A loop tyrosine is the landmark of this site on the target, a bacterial SMI1/KNR4 family protein. The starting nanobody meets it with two binding loops, CDR2 and CDR3. All structures and outcomes described here are model predictions, untested by experiment.

Target sequence: MTIIECISSLKNLYHSEGATDDSIAEVEKKLNLRLADDYKEYVSKYGVISAKGIELTGIISSKRLNVADVTLNERELNPNFPDDMYVIENVGIDGILLLQKTNGSIYEFIPNKISVKVYDNLTEYLRTKI

Starting nanobody: QVQLVESGGGLVQPGGSLRLSCAASGFTVDDYSMGWFRQDPGKEREFVAALVVVFGFTAYADSVKGRFTISRDNAKNTLYLQMNNPKPEDTAVYYCARLKDSGNFLSAESYDYWGQGTQVTVSS

Here is the predicted structure of the unmutated complex.
């Protein structure tokens, strides 16, 4: 199952326009990292998404959900925030975040604790929401 | 029954301002994502602005960003589009609309209730 197939099966899917290659490159430059292939495919198609039980960061002008703005804010607020990860979702429970690395691995980050790998990729995470 | 009625259109000078209103009945405007679209004769409706409640933000087409502001007044159950510094290219029929339960909030196809439209003409 591709990331696009997985997203298209989510209930109450809201999204924007897909992000351009230039806007993706700008995010990578701002964060000084590479986005994972599945995350890039997701934002290229949808920009940002909301569905039942899910609100992902993406590439959108709103600072609240723009992956670069959200990640830079967390880096500033939390000195132990990992430099090689970006925020894909705020879980909504006391600052718990889901983060992704370039290789696609997804980590749970809890302030003042070490991050823990919880999924192999974005598709594995999103399948738990179907 | 759901109704949307636009008003406030008319002739405006470049550099002036105009405020469009969209009176809603049959639902509470605060509970739904709402948008403004515009249409030139012979063309498809073009996205202008949206209050996207599901994401908690406002969105604007690049062509109007910084000049137009979408807002609402929950006491009056009314959506607004404040048009500052309009240009001749902003001449169109303006429609308000309510977003469906899914879809691309920038696309007219994702909206299921529409007003009848109000004409805005920006003199050249």
């Amino acid at each position: 199952m591709t990331i696009i197939e997985c997203i298209s099966s989510l209930k109450n899917l809201y999204h924007s326009e897909g992000a351009t290659d230039d806007s993706i490159a700008e995010v990578e430059k701002k964060l000084n990292l590479r986005l994972a292939d599945d995350y890039k495919e997701y934002v290229s198609k949808y920009g940002v998404i909301s569905a039942k039980g899910i609100e992902l960061t993406g590439i959108i002008s709103s600072k609240r959900l723009n992956v670069a703005d959200v990640t830079l804010n967390e880096r500033e607020l939390n000195p132990n925030f990992p430099d090689d990860m970006y925020v894909i979702e705020n879980v909504g429970i006391d600052g718990i975040l889901l983060l992704q690395k370039t290789n696609g691995s997804i980590y749970e980050f809890i302030p003042n604790k070490i991050s823990v790998k919880v999924y192999d990729n974005l598709t594995e995470y999103l399948r738990t929401k179907i | 029954q759901v109704q949307l009625v636009e008003s406030g259109g008319g002739l405006v000078q470049p550099g002036g301002s105009l405020r469009l209103s969209c009176a809603a009945s049959g639902f509470t405007v605060d509970d739904y994502s709402m948008g403004w679209f515009r249409q030139d004769p012979g063309k498809e409706r073009e996205f202008v602005a949206a209050l996207v409640v599901v994401f908690g933000f406002t969105a604007y087409a690049d062509s109007v960003k910084g000049r137009f502001t979408i807002s609402r007044d929950n006491a009056k159950n009314t959506l607004y589009l404040q048009m500052n510094n309009p240009k001749p290219e902003d001449t169109a029929v303006y429609y308000c609309a309510r977003l469906k339960d899914s879809g691309n909030f920038l696309s007219a196809e994702s909206y299921d209730y529409w007003g009848q439209g109000t004409q805005v003409t920006v003199s050249s």

Residues are numbered sequentially along each chain, without an antibody numbering scheme. The tyrosine, Y14, lies in a target loop running from N12 to E17, which the binder's CDR3 follows through backbone hydrogen bonds. In CDR2, the binder's F55 sits among the target's Y14, V48, I49, S50 and L65, while its F57 covers the target's I60, S62 and L65. Each variant is made from, and compared with, the running best, initially this starting design.

## Variant 1: L99I

According to the model, L99I likely has no real effect on binding. This CDR3 residue rests against the target's Y14 as either leucine or isoleucine, and the binder's F55 gains a contact with the target's E55. The ring seems to accept either hydrophobic isomer, and leucine stays.

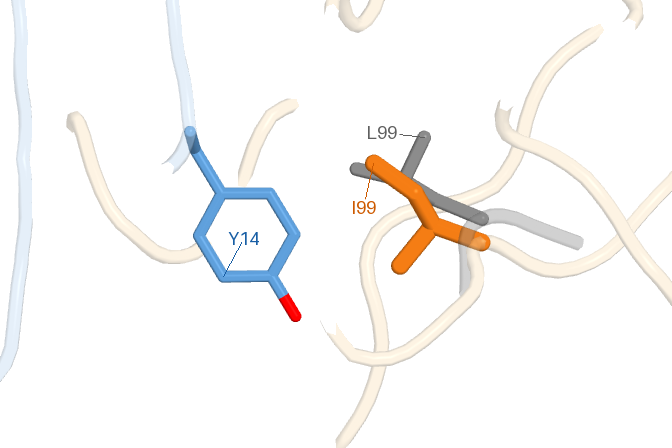
L99I beside the target's Y14, with the old side chain in gray, the new one in orange and target residues in blue. Only one of the repeated predictions is pictured each time, with dashes for its possible hydrogen bonds; the discussion ignores those that don't recur across predictions.

## Variant 2: F55E

Within the binder, F55E decreases predicted affinity. The glutamate gives up the phenylalanine's packing and its backbone hydrogen bond to the target's R64, and only grazes the target's E55 and R64. The pose shifts, bringing the binder's S33 and V52 onto Y14 in place of V54. A charged group is probably ill suited to this largely nonpolar patch, and the substitution is dropped.

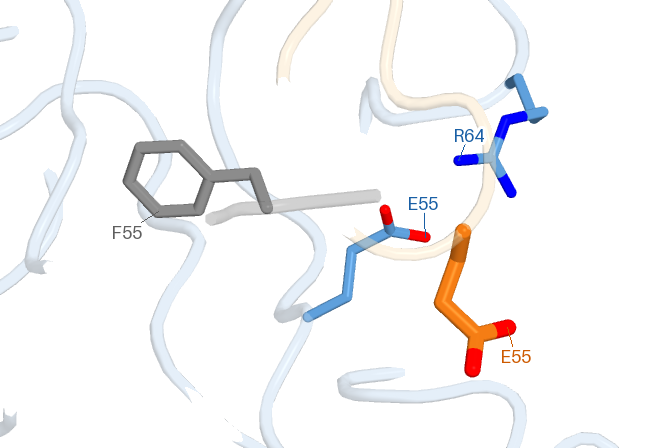
F55E near the target's E55 and R64, with the old binder laid onto the new pose.

## Variant 3: F55L, G56L, F57R

The result for F55L, G56L and F57R together is that predicted binding deteriorates sharply. The model cannot place the binder with confidence. Both CDR2 aromatic rings are gone, and a bulky residue replaces the glycine near the target's R64. Lost hydrophobic packing is a plausible cause, but the contributions cannot be separated, and none is kept.

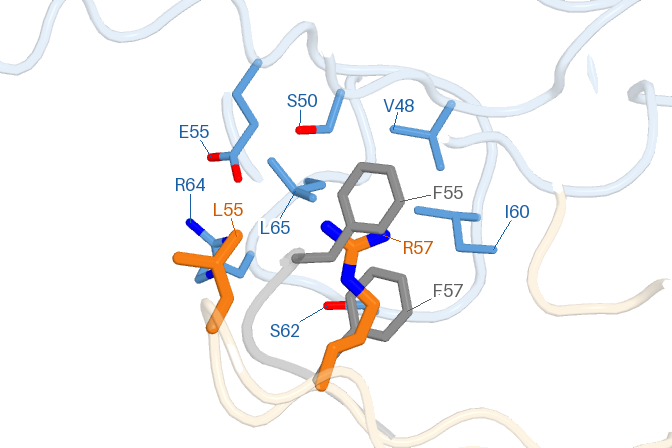
F55L and F57R laid onto the earlier pose, near the target's V48, S50, I60, S62 and L65.

## Variant 4: V54I, S102T, G103E

With V54I, S102T and G103E, computed binding falls far below the running best. No reliable pose emerges. Previously, the binder's V54 lay against the target's Y14, S102 skimmed the same loop, and G103 paired its backbone with the target's L13 and H15. Each substitution adds bulk and might crowd this close approach. All are discarded.

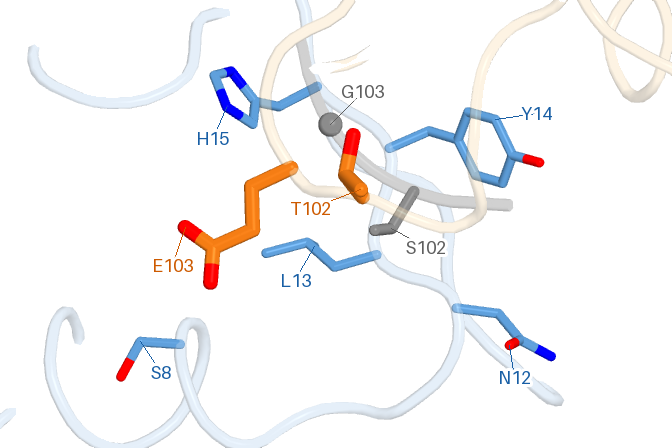
G103E and S102T beside the target's N12, L13, Y14 and H15.

## Variant 5: S102T

The model suggests that S102T alone diminishes binding. Where serine only brushed the target's N12, L13 and Y14, threonine donates a hydrogen bond to the L13 backbone, but the binder's D101 loses its backbone bond to N12. The branched side chain may disturb how CDR3 lies, so serine stays. The loss is smaller than in variant 4, suggesting that the other substitutions there also contribute.

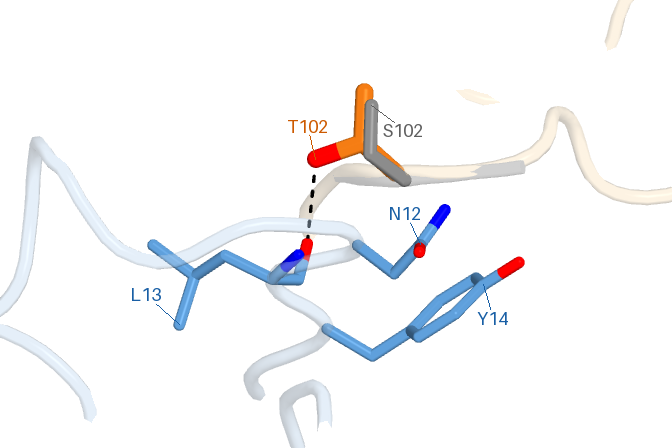
S102T beside the target's N12, L13 and Y14.

## Variant 6: F55W, D101K, L106H

Combining F55W, D101K and L106H greatly decreases predicted affinity. The complex has no dependable pose. Tryptophan may be too large for the space F55 fills, lysine reverses the charge of a residue whose backbone bonds to the target's N12 and Y14, and histidine replaces a leucine lying on the target's S16 and E17. Any of these could matter, and the set is dropped.

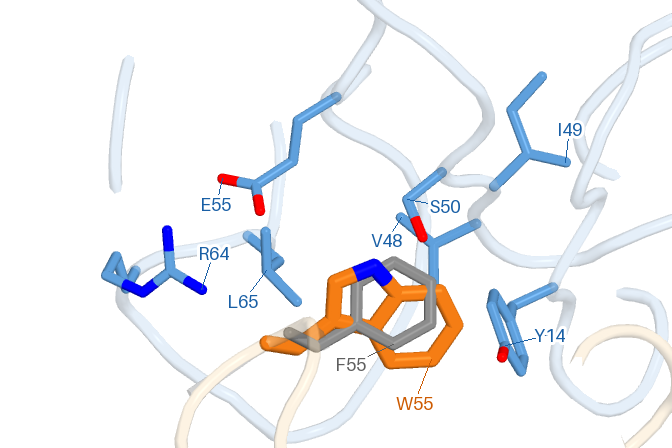
F55W among the target's Y14, V48, I49, S50 and L65.

## Variant 7: L99Y, N104D, F105S

For L99Y, N104D and F105S, the prediction is that binding deteriorates severely. The binder's placement becomes uncertain. Its N104 formed a hydrogen bond to the target's E17, which aspartate might instead repel. Serine removes the ring that covered the target's H15 and S16, and tyrosine adds bulk beside Y14. These explanations remain untested individually, and the running best stands.

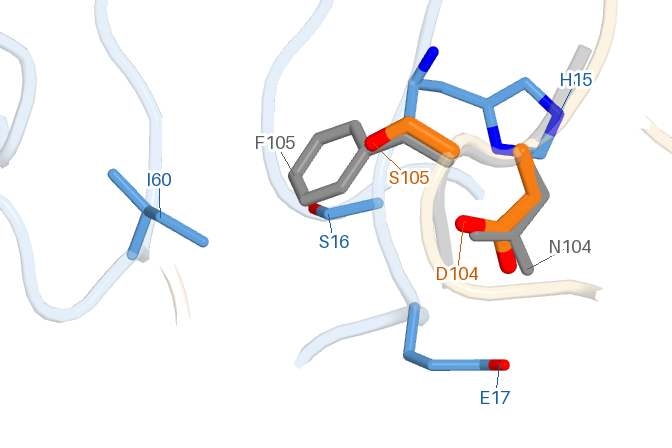
N104D and F105S laid onto the earlier pose, near the target's H15, S16, E17 and I60.

## Variant 8: G56R, G103T, F105R

Under G56R, G103T and F105R, modelled binding drops far beneath the running best. The model finds no convincing arrangement. Both glycines acquire side chains, one an arginine close to the target's own R64, and both residues that pair with the backbone of the target's H15 are replaced. Crowding or charge repulsion could be responsible. None is retained.

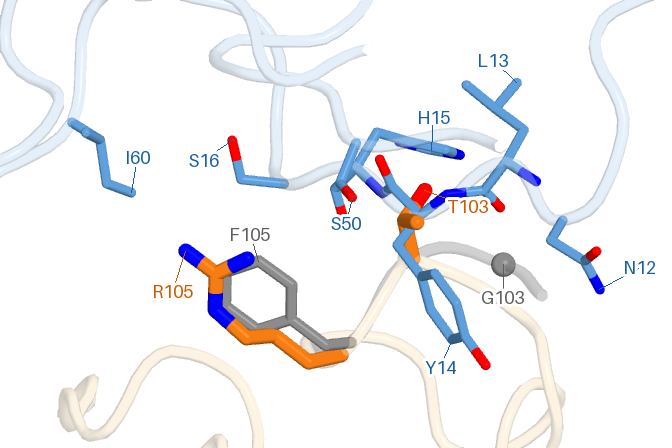
F105R and G103T laid onto the earlier pose, near the target's L13, Y14, H15, S16 and I60.

## Variant 9: L106T

Judging by the model, L106T likely enhances binding. The binder's leucine lay against the target's S16 and E17, whereas threonine hardly reaches them. No new contact explains the gain, though a smaller, polar side chain may be more comfortable beside a hydroxyl and a carboxylate. This variant becomes the running best.

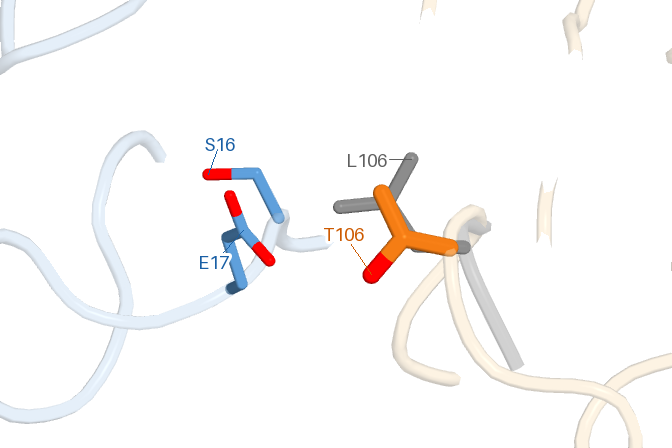
L106T beside the target's S16 and E17.

## Variant 10: V54A, F57I, D101E

Together, V54A, F57I and D101E increase the binder's predicted affinity. Alanine still touches the target's Y14, and glutamate preserves the backbone hydrogen bond to it. Isoleucine keeps contact with the target's S62 and L65 but leaves I60, while the binder's F55 now reaches the target's E55. Smaller neighbours may let F55 settle better, although no single substitution can be credited. All three join L106T in the running best.

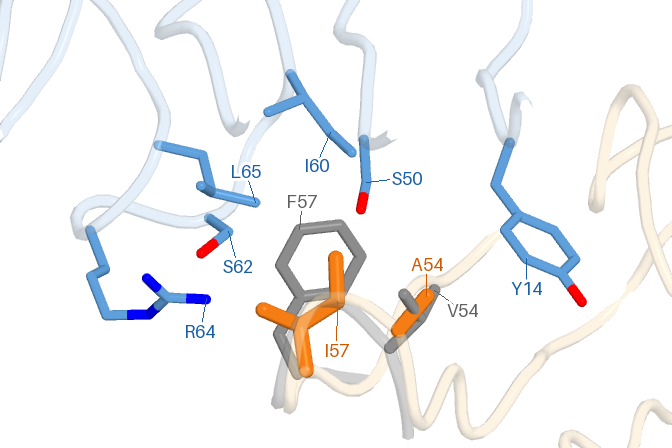
F57I and V54A near the target's Y14, I60, S62 and L65.

## Variant 11: G103S

The outcome for G103S is that predicted binding deteriorates. Serine retains the backbone pairing with the target's L13 and H15, but the binder's K100 and E101 lose their backbone bonds to Y14. New contacts from the binder's S102 to N12 and Y14, and from its Y60 to the target's S61, apparently do not compensate. Even a small side chain seems to unsettle CDR3 here, so glycine stays.

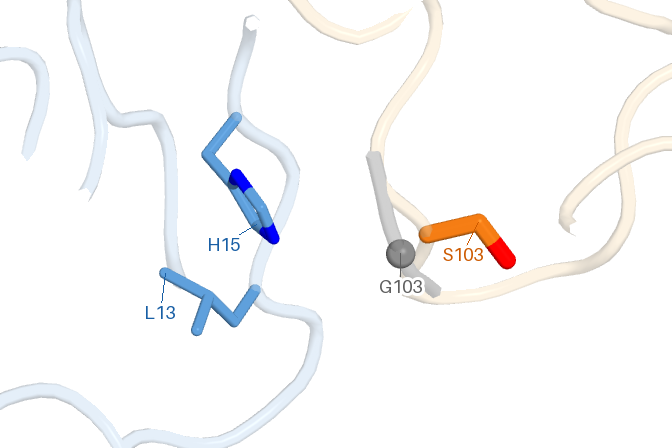
G103S beside the target's L13 and H15.

## Variant 12: S102D

With S102D, computed binding is much weaker than in the running best. Aspartate presses against the target's N12, where serine only skirted L13 and Y14. The binder gains contacts with the target's S16, I60 and S61, yet K100 loses its backbone bond to Y14. As with threonine, a larger residue at 102 appears to buy a contact at the expense of a neighbour's backbone bond. It is not kept.

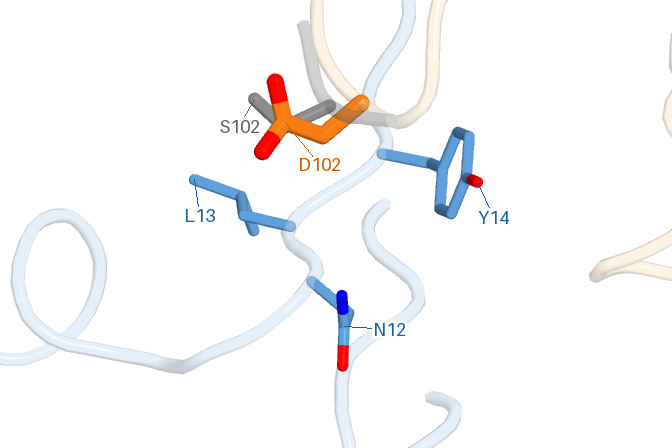
S102D beside the target's N12, L13 and Y14.

## Variant 13: G56A

By the model's account, G56A likely leaves binding about the same. Like glycine, alanine makes only glancing contact with the target's R64. This CDR2 position seems to have room for a methyl group without profiting from it, and glycine remains.

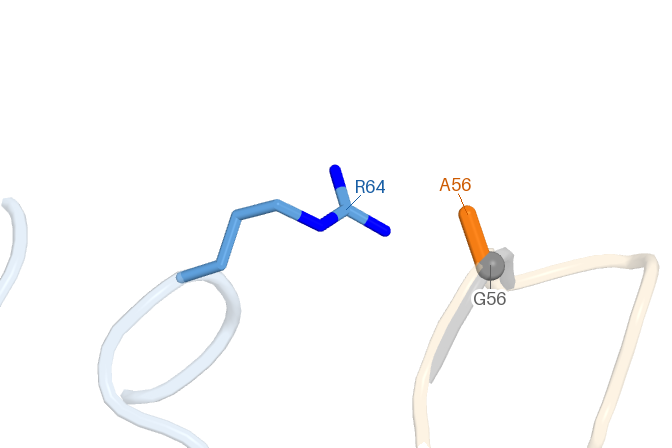
G56A beside the target's R64.

## Variant 14: A54I, F55R, F105Y

Introducing A54I, F55R and F105Y sharply decreases predicted affinity. No trustworthy pose remains. Arginine puts a positive charge into the nonpolar patch near the target's R64, isoleucine adds bulk against Y14, and tyrosine adds a hydroxyl to the ring over H15 and S16. Losing F55 is a reasonable suspect given variant 2, but it is not isolated here. The set is discarded.

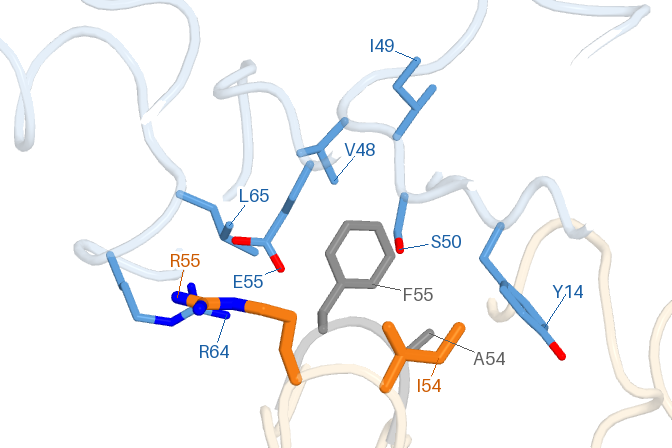
F55R and A54I laid onto the earlier pose, near the target's Y14, V48, I49, S50, R64 and L65.

## Variant 15: N104T

For N104T, the model's verdict is that binding deteriorates greatly. The binder's asparagine lay against the target's H15 and S16, and with threonine the whole pose becomes uncertain. Position 104 sits between the residues that pair with the H15 backbone, so asparagine may support a loop shape that other residues hold poorly. It is retained.

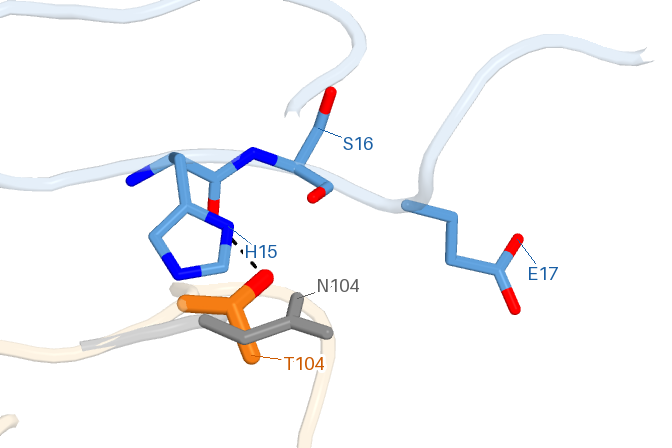
N104T beside the target's H15, S16 and E17.

## Variant 16: A54V, N104G, F105Y

With A54V, N104G and F105Y, predicted binding falls well short of the running best. Valine still meets the target's Y14, and glycine makes a backbone bond to H15, but tyrosine loses the phenylalanine's hold on H15 and touches only S16. The binder's K100 loses its bond to Y14, and CDR2 gains contact with the target's I60 while I57 leaves L65. Since valine was present in the starting design, the CDR3 substitutions are the likelier cause. None is carried forward.

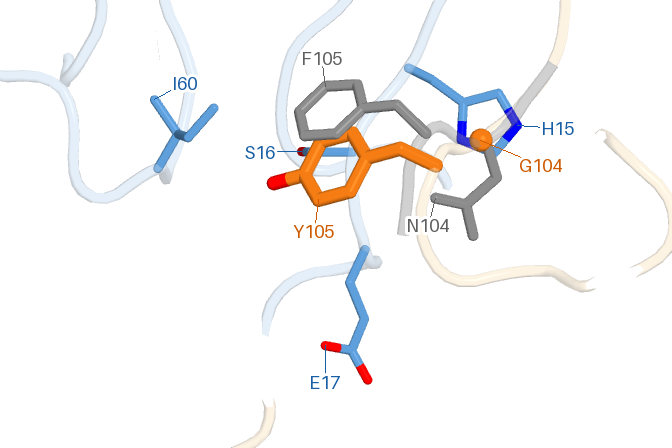
F105Y and N104G near the target's H15, S16, E17 and I60.

## Variant 17: G103Y

The model indicates that G103Y likely diminishes binding severely. Glycine's backbone pairing with the target's L13 and H15 gives way to an unresolved pose. A large ring probably cannot fit where the chains run so close, in keeping with the milder loss for serine. The substitution is dropped.

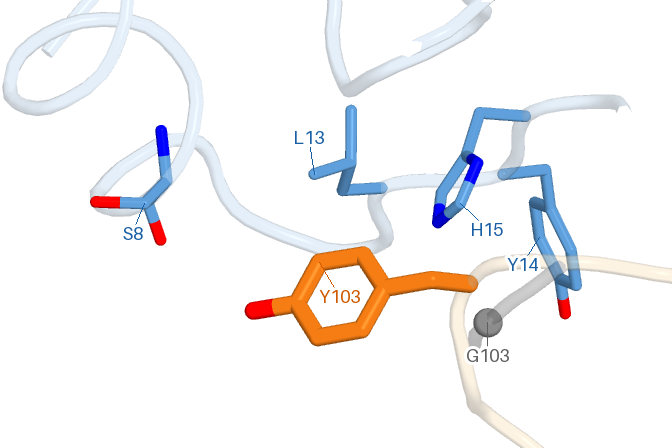
G103Y laid onto the earlier pose, near the target's S8, L13, Y14 and H15.

## The resulting design

The best design overall is variant 10, carrying V54A, F57I, D101E and L106T. Its interface is modelled with confidence, and it is predicted to bind far better than the starting nanobody.

Final sequence: QVQLVESGGGLVQPGGSLRLSCAASGFTVDDYSMGWFRQDPGKEREFVAALVVAFGITAYADSVKGRFTISRDNAKNTLYLQMNNPKPEDTAVYYCARLKESGNFTSAESYDYWGQGTQVTVSS

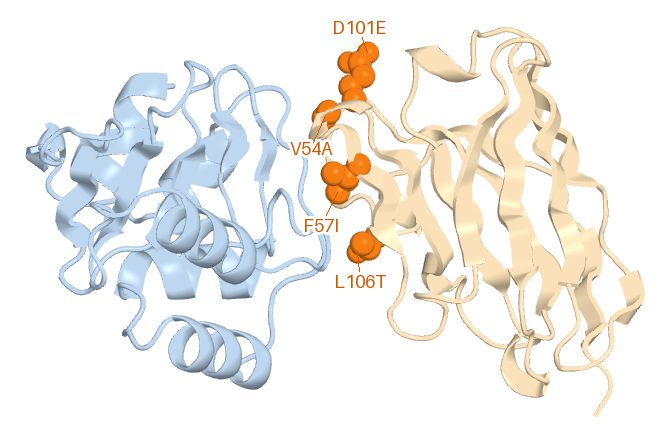
The whole final complex, with the target in pale blue, the binder in pale orange and side chains that differ from the start as orange spheres.

The predictions favor a binder whose CDR3 backbone lies closely along the target's L13, Y14 and H15. The binder's K100 and E101 bond to Y14 through the backbone, while G103 and F105 pair with the same loop. This arrangement does best with serine at 102, glycine at 103 and asparagine at 104, since every single substitution at those positions weakens predicted binding. Phenylalanine remains the choice at 105, although its replacements appear only in combinations.

In CDR2, the predictions favor phenylalanine at 55, filling the patch formed by the target's Y14, V48, I49, S50 and L65. Modest nonpolar side chains suit the surrounding binder positions: alanine at 54 and leucine or isoleucine at 99 against Y14, and isoleucine at 57 against S62 and L65. Position 56 accepts glycine or alanine, and the small, polar threonine is preferred to leucine at 106. The changes to avoid are a charge in place of F55, any side chain at 103, and new contacts that cost CDR3 its backbone hydrogen bonds.